Student: Which surface of the target, a DUF306 domain-containing protein from Rhodobacterales, does this nanobody cover?

The target sequence: MCLSPLCLALSATLGACAGDETLSGHGAREGTWRLSELDGAAFEARATLGFPAPGRISGDGPCNAFNGTQGAPYPWFQAEMLLSTRRACPDLQAENAYFRALTEMTLAEVQDDILILSNTDGREMVFQREAADQP

The starting nanobody: EVQLVESGGGLVQAGGSLRLSCAASGFTVSEALMDWYRQAPGKQRVVVASIGDEGQTAYSNSVKGRFTISRDNAKNTVYLQMNSLKPEDTAVYYCAALPDFSTPNGPYYWGQGTQVTVSS

Co-folded model of the target and the binder:
């Protein structure tokens, strides 16, 4: 939705704006998000999520780079069209769990450096924005 | 420098077919994520088809079974074969690329687009 003062001063019908209505336009665009918890349990392997363009998601699973789409308007979430590289590595089970969970999430909440994806079946993924290494 | 040049758009009747082409330069399509996006009037630009560096493909539900993405590595070109076209497929179609599929945070590039109009 356009946030220009003129758009807001006209009628409440704001549906024609070509802005980024997805999660990337609502605080998730900057940085890389690292999965810290899946369904309340710590996620040990490195898995990341980024929002490189409107309607896109990307990142690194524990073994493979991946790309997909996310076109749902915030606060909805819908990861689709996932493609990945095909490397084998010891963490492939964790990667499969990560990709599967990602495709099952339907809701997103972002505040500051915390991103939570969830669904109505009680699934939840908690991401933290990766700080640039601070040492 | 990276360039993406689309061609093959036009006016076609519902039920017809078109084939879009995207000629790439400045990178190798067989190493890239290559996408076709479309943007209907007044709507957000959405991905309809993708092909990865190992030839893996994905399609949006709205085009699955009707559209086929492919590539010709020798010509460094990606195609979108569009069959059984419907008026709701009317949009500007854009080729887009992430030149290195294995570097998912890398830069993303866009072509200028080609108009497809499907009349009923």
């Amino acid at each position: 939705m356009c946030l220009s003062p003129l758009c807001l001063a006209l009628s409440a019908t704001l549906g024609a704006c070509a802005g980024d209505e997805t999660l990337s336009g609502h605080g998730a665009r900057e940085g890389t998000w690292r999965l810290s918890e899946l369904d309340g349990a710590a996620f040990e392997a490195r898995a990341t999520l980024g929002f490189p363009a409107p309607g896109r998601i990307s990142g690194d699973g524990p073994c493979n780079a991946f790309n997909g789409t996310q076109g749902a308007p915030y606060p909805w979430f819908q990861a689709e069209m996932l493609l990945s590289t095909r490397r084998a590595c010891p963490d492939l089970q964790a990667e499969n769990a990560y990709f599967r969970a990602l495709t099952e999430m339907t809701l997103a909440e972002v505040q500051d450096d915390i991103l939570i994806l969830s669904n109505t079946d009680g699934r939840e993924m908690v991401f933290q924005r990766e700080a640039a290494d601070q040492p | 420098e990276v360039q993406l040049v689309e061609s093959g758009g036009g006016l076609v009747q519902a039920g017809g077919s078109l084939r879009l082409s995207c000629a790439a330069s400045g990178f190798t399509v067989s190493e890239a994520l290559m996408d076709w996006y479309r943007q209907a009037p007044g709507k957000q630009r959405v991905v309809v088809a993708s092909i990865g560096d190992e030839g893996q493909t994905a399609y949006s539900n709205s085009v699955k079974g009707r559209f086929t993405i492919s590539r010709d590595n020798a010509k460094n070109t990606v195609y979108l074969q569009m069959n059984s076209l419907k008026p709701e497929d009317t949009a500007v179609y854009y080729c887009a690329a992430l030149p290195d599929f294995s570097t998912p945070n890398g830069p993303y590039y866009w072509g200028q687009g080609t108009q497809v109009t499907v009349s009923s």

Tutor: It covers strands bearing the target's Arg56, Asn67 and Thr69, along with a loop from Met81 to Arg87. Both the structures and the binding changes are computed by a model, not measured. Numbering runs sequentially along each chain, without an antibody scheme.

Student: What does glutamate in place of Gln56 do in the binder's CDR2?

Tutor: It is predicted to be harmless but no help, so the starting design remains the parent, the design each replacement builds on. Glutamate keeps glutamine's contact with the target's Leu83 but loses its hydrogen bond to the Ser84 backbone, suggesting that this bond is dispensable.

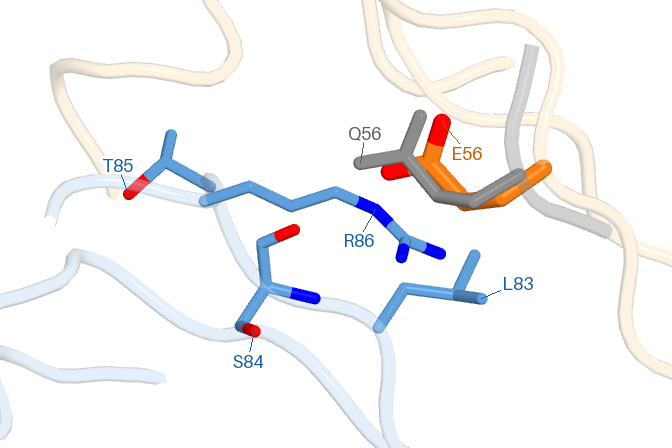
Glutamate (orange) in place of the binder's Gln56 (gray), with target Leu83, Ser84, Thr85 and Arg86 in blue. Here and below, any dashes link polar atoms that lie close in one sampled model; only those that persist from model to model count as bonds in the text.

Student: And tyrosine in place of Ser102, in CDR3?

Tutor: That variant ranks worse. Serine hydrogen-bonds to the target's Arg87, whereas tyrosine rests against Thr85 and Arg87 without that bond. The extra bulk seems a poor trade, even with a new hydrogen bond from binder Asn105 to target Thr32.

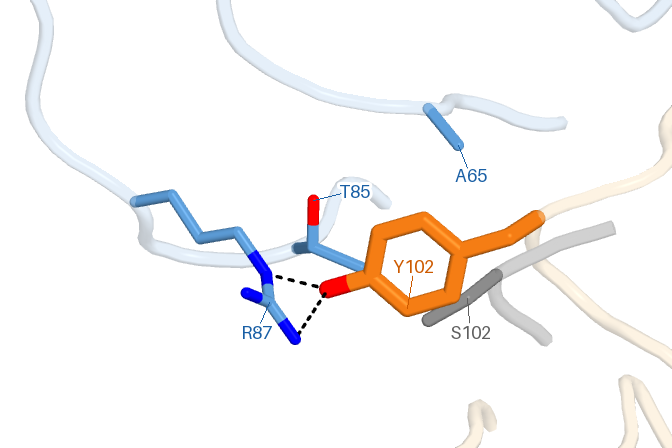
Tyrosine in place of Ser102, with target Ala65, Thr85 and Arg87.

Student: How about leucine in place of Gly52, in CDR2?

Tutor: It is a predicted loss. Glycine only grazes the target's Leu83, while leucine lies along Leu83, Ser84 and Thr85. However, the binder's Gln56 and Phe101 both lose Leu83, and Phe101 also loses Ser84, so leucine probably crowds its neighbours off this loop.

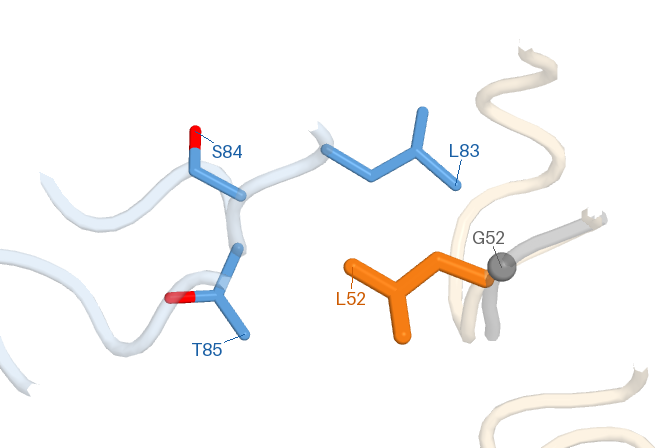
Leucine in place of Gly52, with target Leu83, Ser84 and Thr85.

Student: What happens with tryptophan in place of Ala58, also in CDR2?

Tutor: It is predicted to weaken binding greatly. Alanine nestles against the target's Met81 and Leu83; tryptophan meets Thr69 instead. In the binder's framework, Val47 loses target Met81, and Gln44 loses its hydrogen bond to the target's Gly19 backbone. The large ring may shift the whole nanobody.

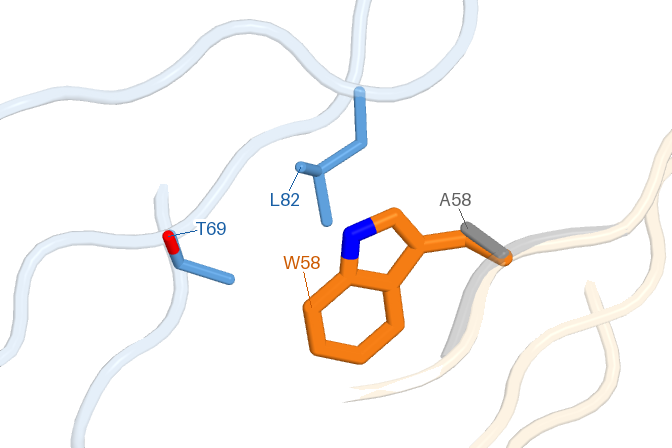
Tryptophan in place of Ala58, with the old binder overlaid on the new pose and target Thr69 and Leu82 drawn.

Student: And tryptophan in place of the binder's Gln56?

Tutor: This ranks worse. The ring leans on the target's Arg86, abandoning Leu83 and the Ser84 bond, while binder Val47 loses target Met81. Since glutamate sheds the same bond harmlessly, the lost hydrophobic contacts are the likelier cause.

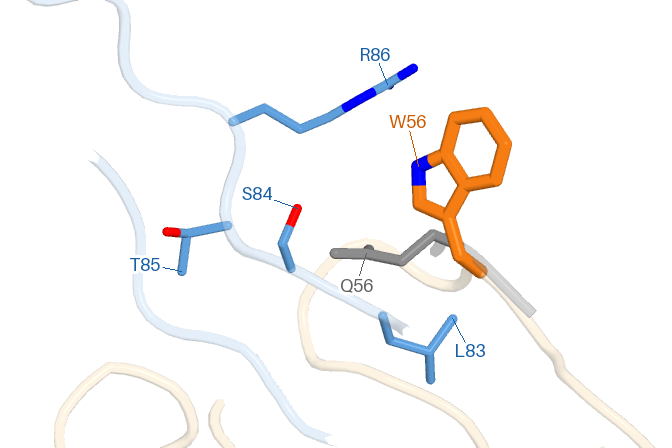
Tryptophan in place of Gln56, with target Leu83 through Arg86.

Student: What about histidine in place of Pro104, in CDR3?

Tutor: That is a predicted gain, and this variant becomes the parent. Proline touches the target's Gly59 and Ala65 and bonds to Ser58 through its backbone. Histidine lies along Ser58, Gly59 and Asp60, hydrogen-bonding to Asp60 and the Gly59 backbone. Unlike proline's ring, histidine's can donate and accept hydrogen bonds, which plausibly suits this polar strand. The binder's Phe101 also settles against target Asn67 and bonds to it through its own backbone.

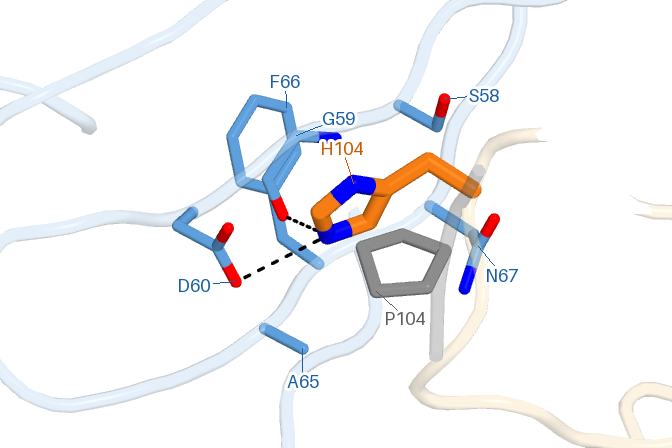
Histidine in place of Pro104, with target Ser58, Gly59, Asp60 and Ala65.

Student: With His104 retained, how does aspartate in place of Leu33, in CDR1, fare?

Tutor: By the model, it is far less likely to bind. Both side chains touch the target's Asn67, and aspartate even adds a salt bridge to Arg56, so the contacts alone don't explain it. Burying another charge beside the binder's Asp35 may cost more than the bridge returns.

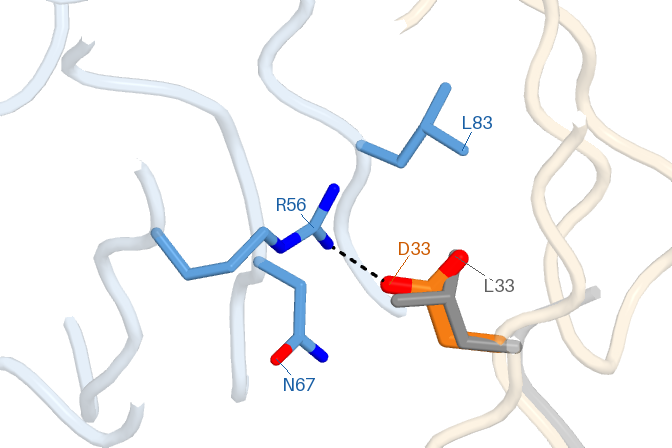
Aspartate in place of Leu33, with target Arg56, Asn67 and Leu83.

Student: And glutamine in place of Phe101, in CDR3?

Tutor: A large predicted loss. Phenylalanine fits against the target's Asn67, Leu83, Ser84 and Thr85, whereas glutamine merely brushes Asn67, without the backbone bond. Binder Glu54 also loses its packing against target Arg86. A flexible polar chain apparently cannot stand in for the broad hydrophobic ring.

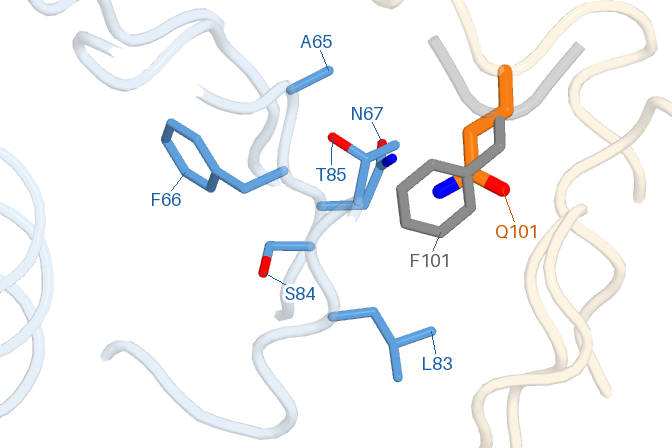
Glutamine in place of Phe101, with target Asn67 and Leu83 through Thr85.

Student: What does methionine in place of Phe101 do?

Tutor: It is predicted to be harmful, though less so than glutamine. Methionine keeps the target's Leu83 and Ser84 but gives up Asn67 and Thr85. Meanwhile, target Arg56 trades contact with binder Tyr108 for Val47. Hydrophobicity seems to do part of the job, with the ring's shape supplying the rest.

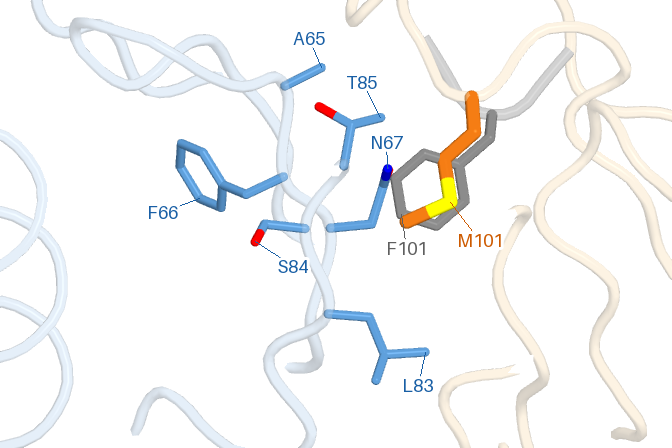
Methionine in place of Phe101, with target Asn67 and Leu83 through Thr85.

Student: How about tyrosine in place of Asp35, in CDR1?

Tutor: The variant ranks far worse. Aspartate forms a salt bridge with the target's Arg56, while tyrosine only skims Asn67 and Gly68. Binder Phe101 also loses its backbone bond to Asn67. Removing the arginine's charge partner is a likely cause, perhaps compounded by bulk.

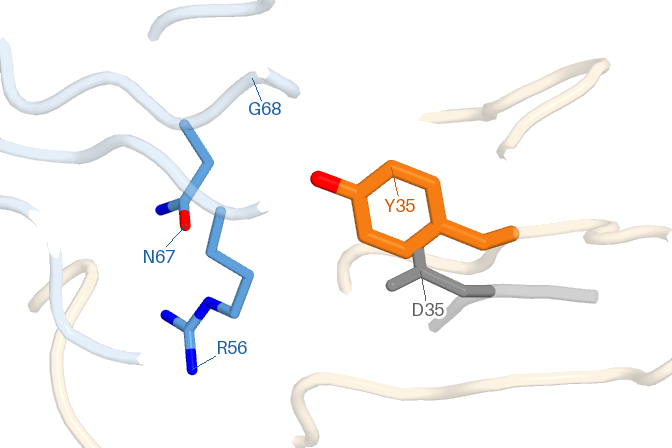
Tyrosine in place of Asp35, with target Arg56, Asn67 and Gly68.

Student: And proline in place of the binder's Phe101?

Tutor: It is predicted to weaken binding sharply. The ring's contacts give way to faint ones with the target's Ala65 and Asn67, and the backbone bond disappears. Binder His104 leaves target Ser58 and picks up Thr32, hinting that proline's constrained backbone also reshapes CDR3.

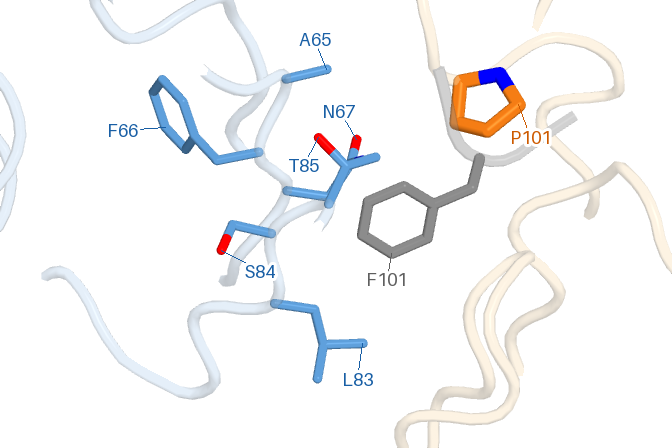
Proline in place of Phe101, with target Ala65, Asn67 and Leu83 through Thr85.

Student: What about asparagine in place of Asp53, in CDR2?

Tutor: It ranks about the same, so the parent stays. Either residue hardly reaches the target's Thr85, and the charge appears unimportant here. Binder Tyr108 loses contact with target Arg56 at no evident cost.

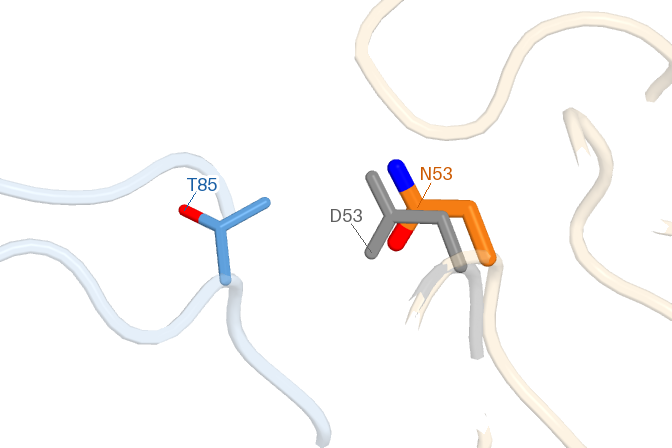
Asparagine in place of Asp53, with target Thr85.

Student: And leucine in place of Tyr59, in CDR2?

Tutor: The replacement is predicted to be harmless, but it is not kept. Both side chains make only glancing contact with the target's Met81, so there is probably little to lose.

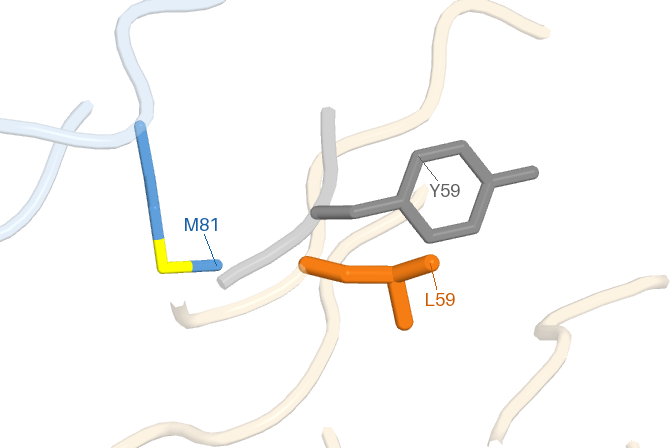
Leucine in place of Tyr59, with target Met81.

Student: What happens with glutamine in place of Tyr108, in CDR3?

Tutor: It is predicted to strengthen binding, and it joins His104 in the new parent. Tyrosine rests against the target's Arg56, whereas glutamine makes no lasting contact with the target. The contacts don't explain the gain, though less bulk near the arginine might help.

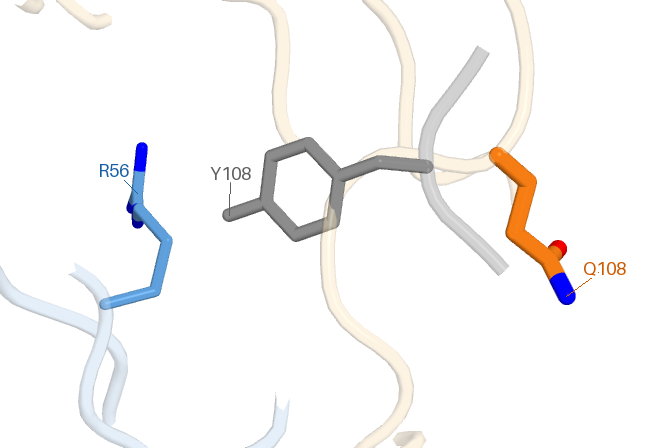
Glutamine in place of Tyr108, with target Arg56.

Student: How does glutamate in place of the binder's Asp35 fare?

Tutor: It is a large predicted loss. The salt bridge to target Arg56 survives, and new hydrogen bonds link binder Tyr37 to that arginine and the binder's His104 backbone to target Ser58. Yet binder Glu54 loses target Thr85 and its bond to the Arg86 backbone. The longer acid may keep its bridge by disturbing the fit elsewhere.

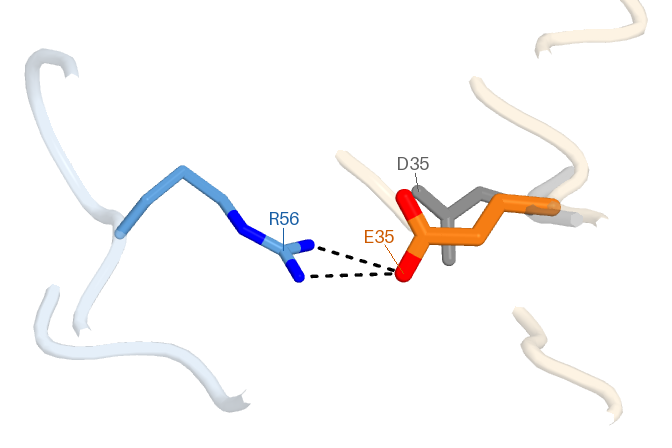
Glutamate in place of Asp35, with target Arg56.

Student: And asparagine in place of the binder's Leu33?

Tutor: This ranks far worse. Leucine's packing against target Asn67 becomes a hydrogen bond, but binder Phe101 loses its own bond to Asn67, and binder Glu54 loses target Thr85. Phe101 gains the target's Ala65 and Phe66, and binder Asn61 bonds to target Glu80, apparently without compensating. As both asparagine and aspartate fare badly, losing leucine's nonpolar surface is a better explanation than charge alone.

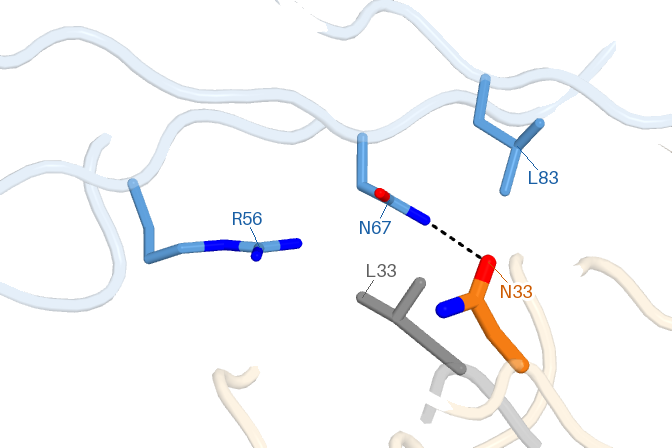
Asparagine in place of Leu33, with target Arg56, Asn67 and Leu83.

Student: Which design ranks best overall?

Tutor: The one with histidine in place of Pro104 and glutamine in place of Tyr108. It ranks far better than the start, and its interface is predicted with confidence.

Its sequence: EVQLVESGGGLVQAGGSLRLSCAASGFTVSEALMDWYRQAPGKQRVVVASIGDEGQTAYSNSVKGRFTISRDNAKNTVYLQMNSLKPEDTAVYYCAALPDFSTHNGPQYWGQGTQVTVSS

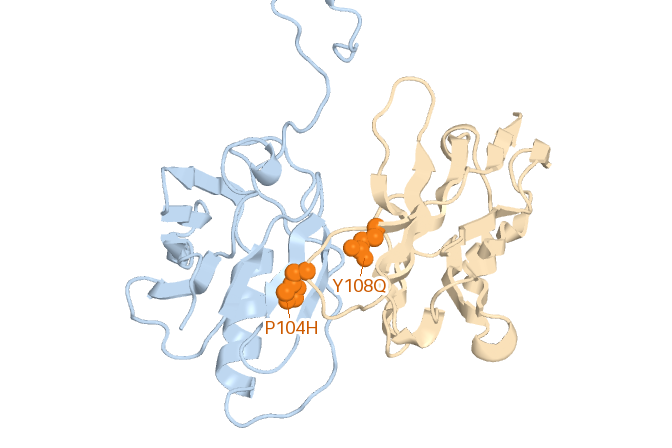
The final complex, with the target pale blue, the binder pale orange and its His104 and Gln108 side chains as orange spheres.

Student: What does this target want from a binder?

Tutor: The predictions favor an aromatic Phe101 spanning the target's Asn67 and its loop from Leu83 to Thr85, a nonpolar Leu33 against that same Asn67, and a short acid, Asp35, paired with target Arg56. They also favor His104 hydrogen-bonding to target Asp60, and glutamine over tyrosine at binder position 108.

Around that core, they favor keeping the binder's Gly52 and Ala58 small, with Val47, Gln56 and Ala58 covering the target's hydrophobic Met81 and Leu83, and Glu54 against target Thr85 and Arg86. Binder positions 53 and 59 look more tolerant. The predictions argue against bulky replacements at binder positions 52, 56, 58 and 102, polar ones at 33, longer ones at 35, and losing the ring at 101. Here, a new hydrogen bond or salt bridge is no guarantee of a predicted gain unless the surrounding fit holds too.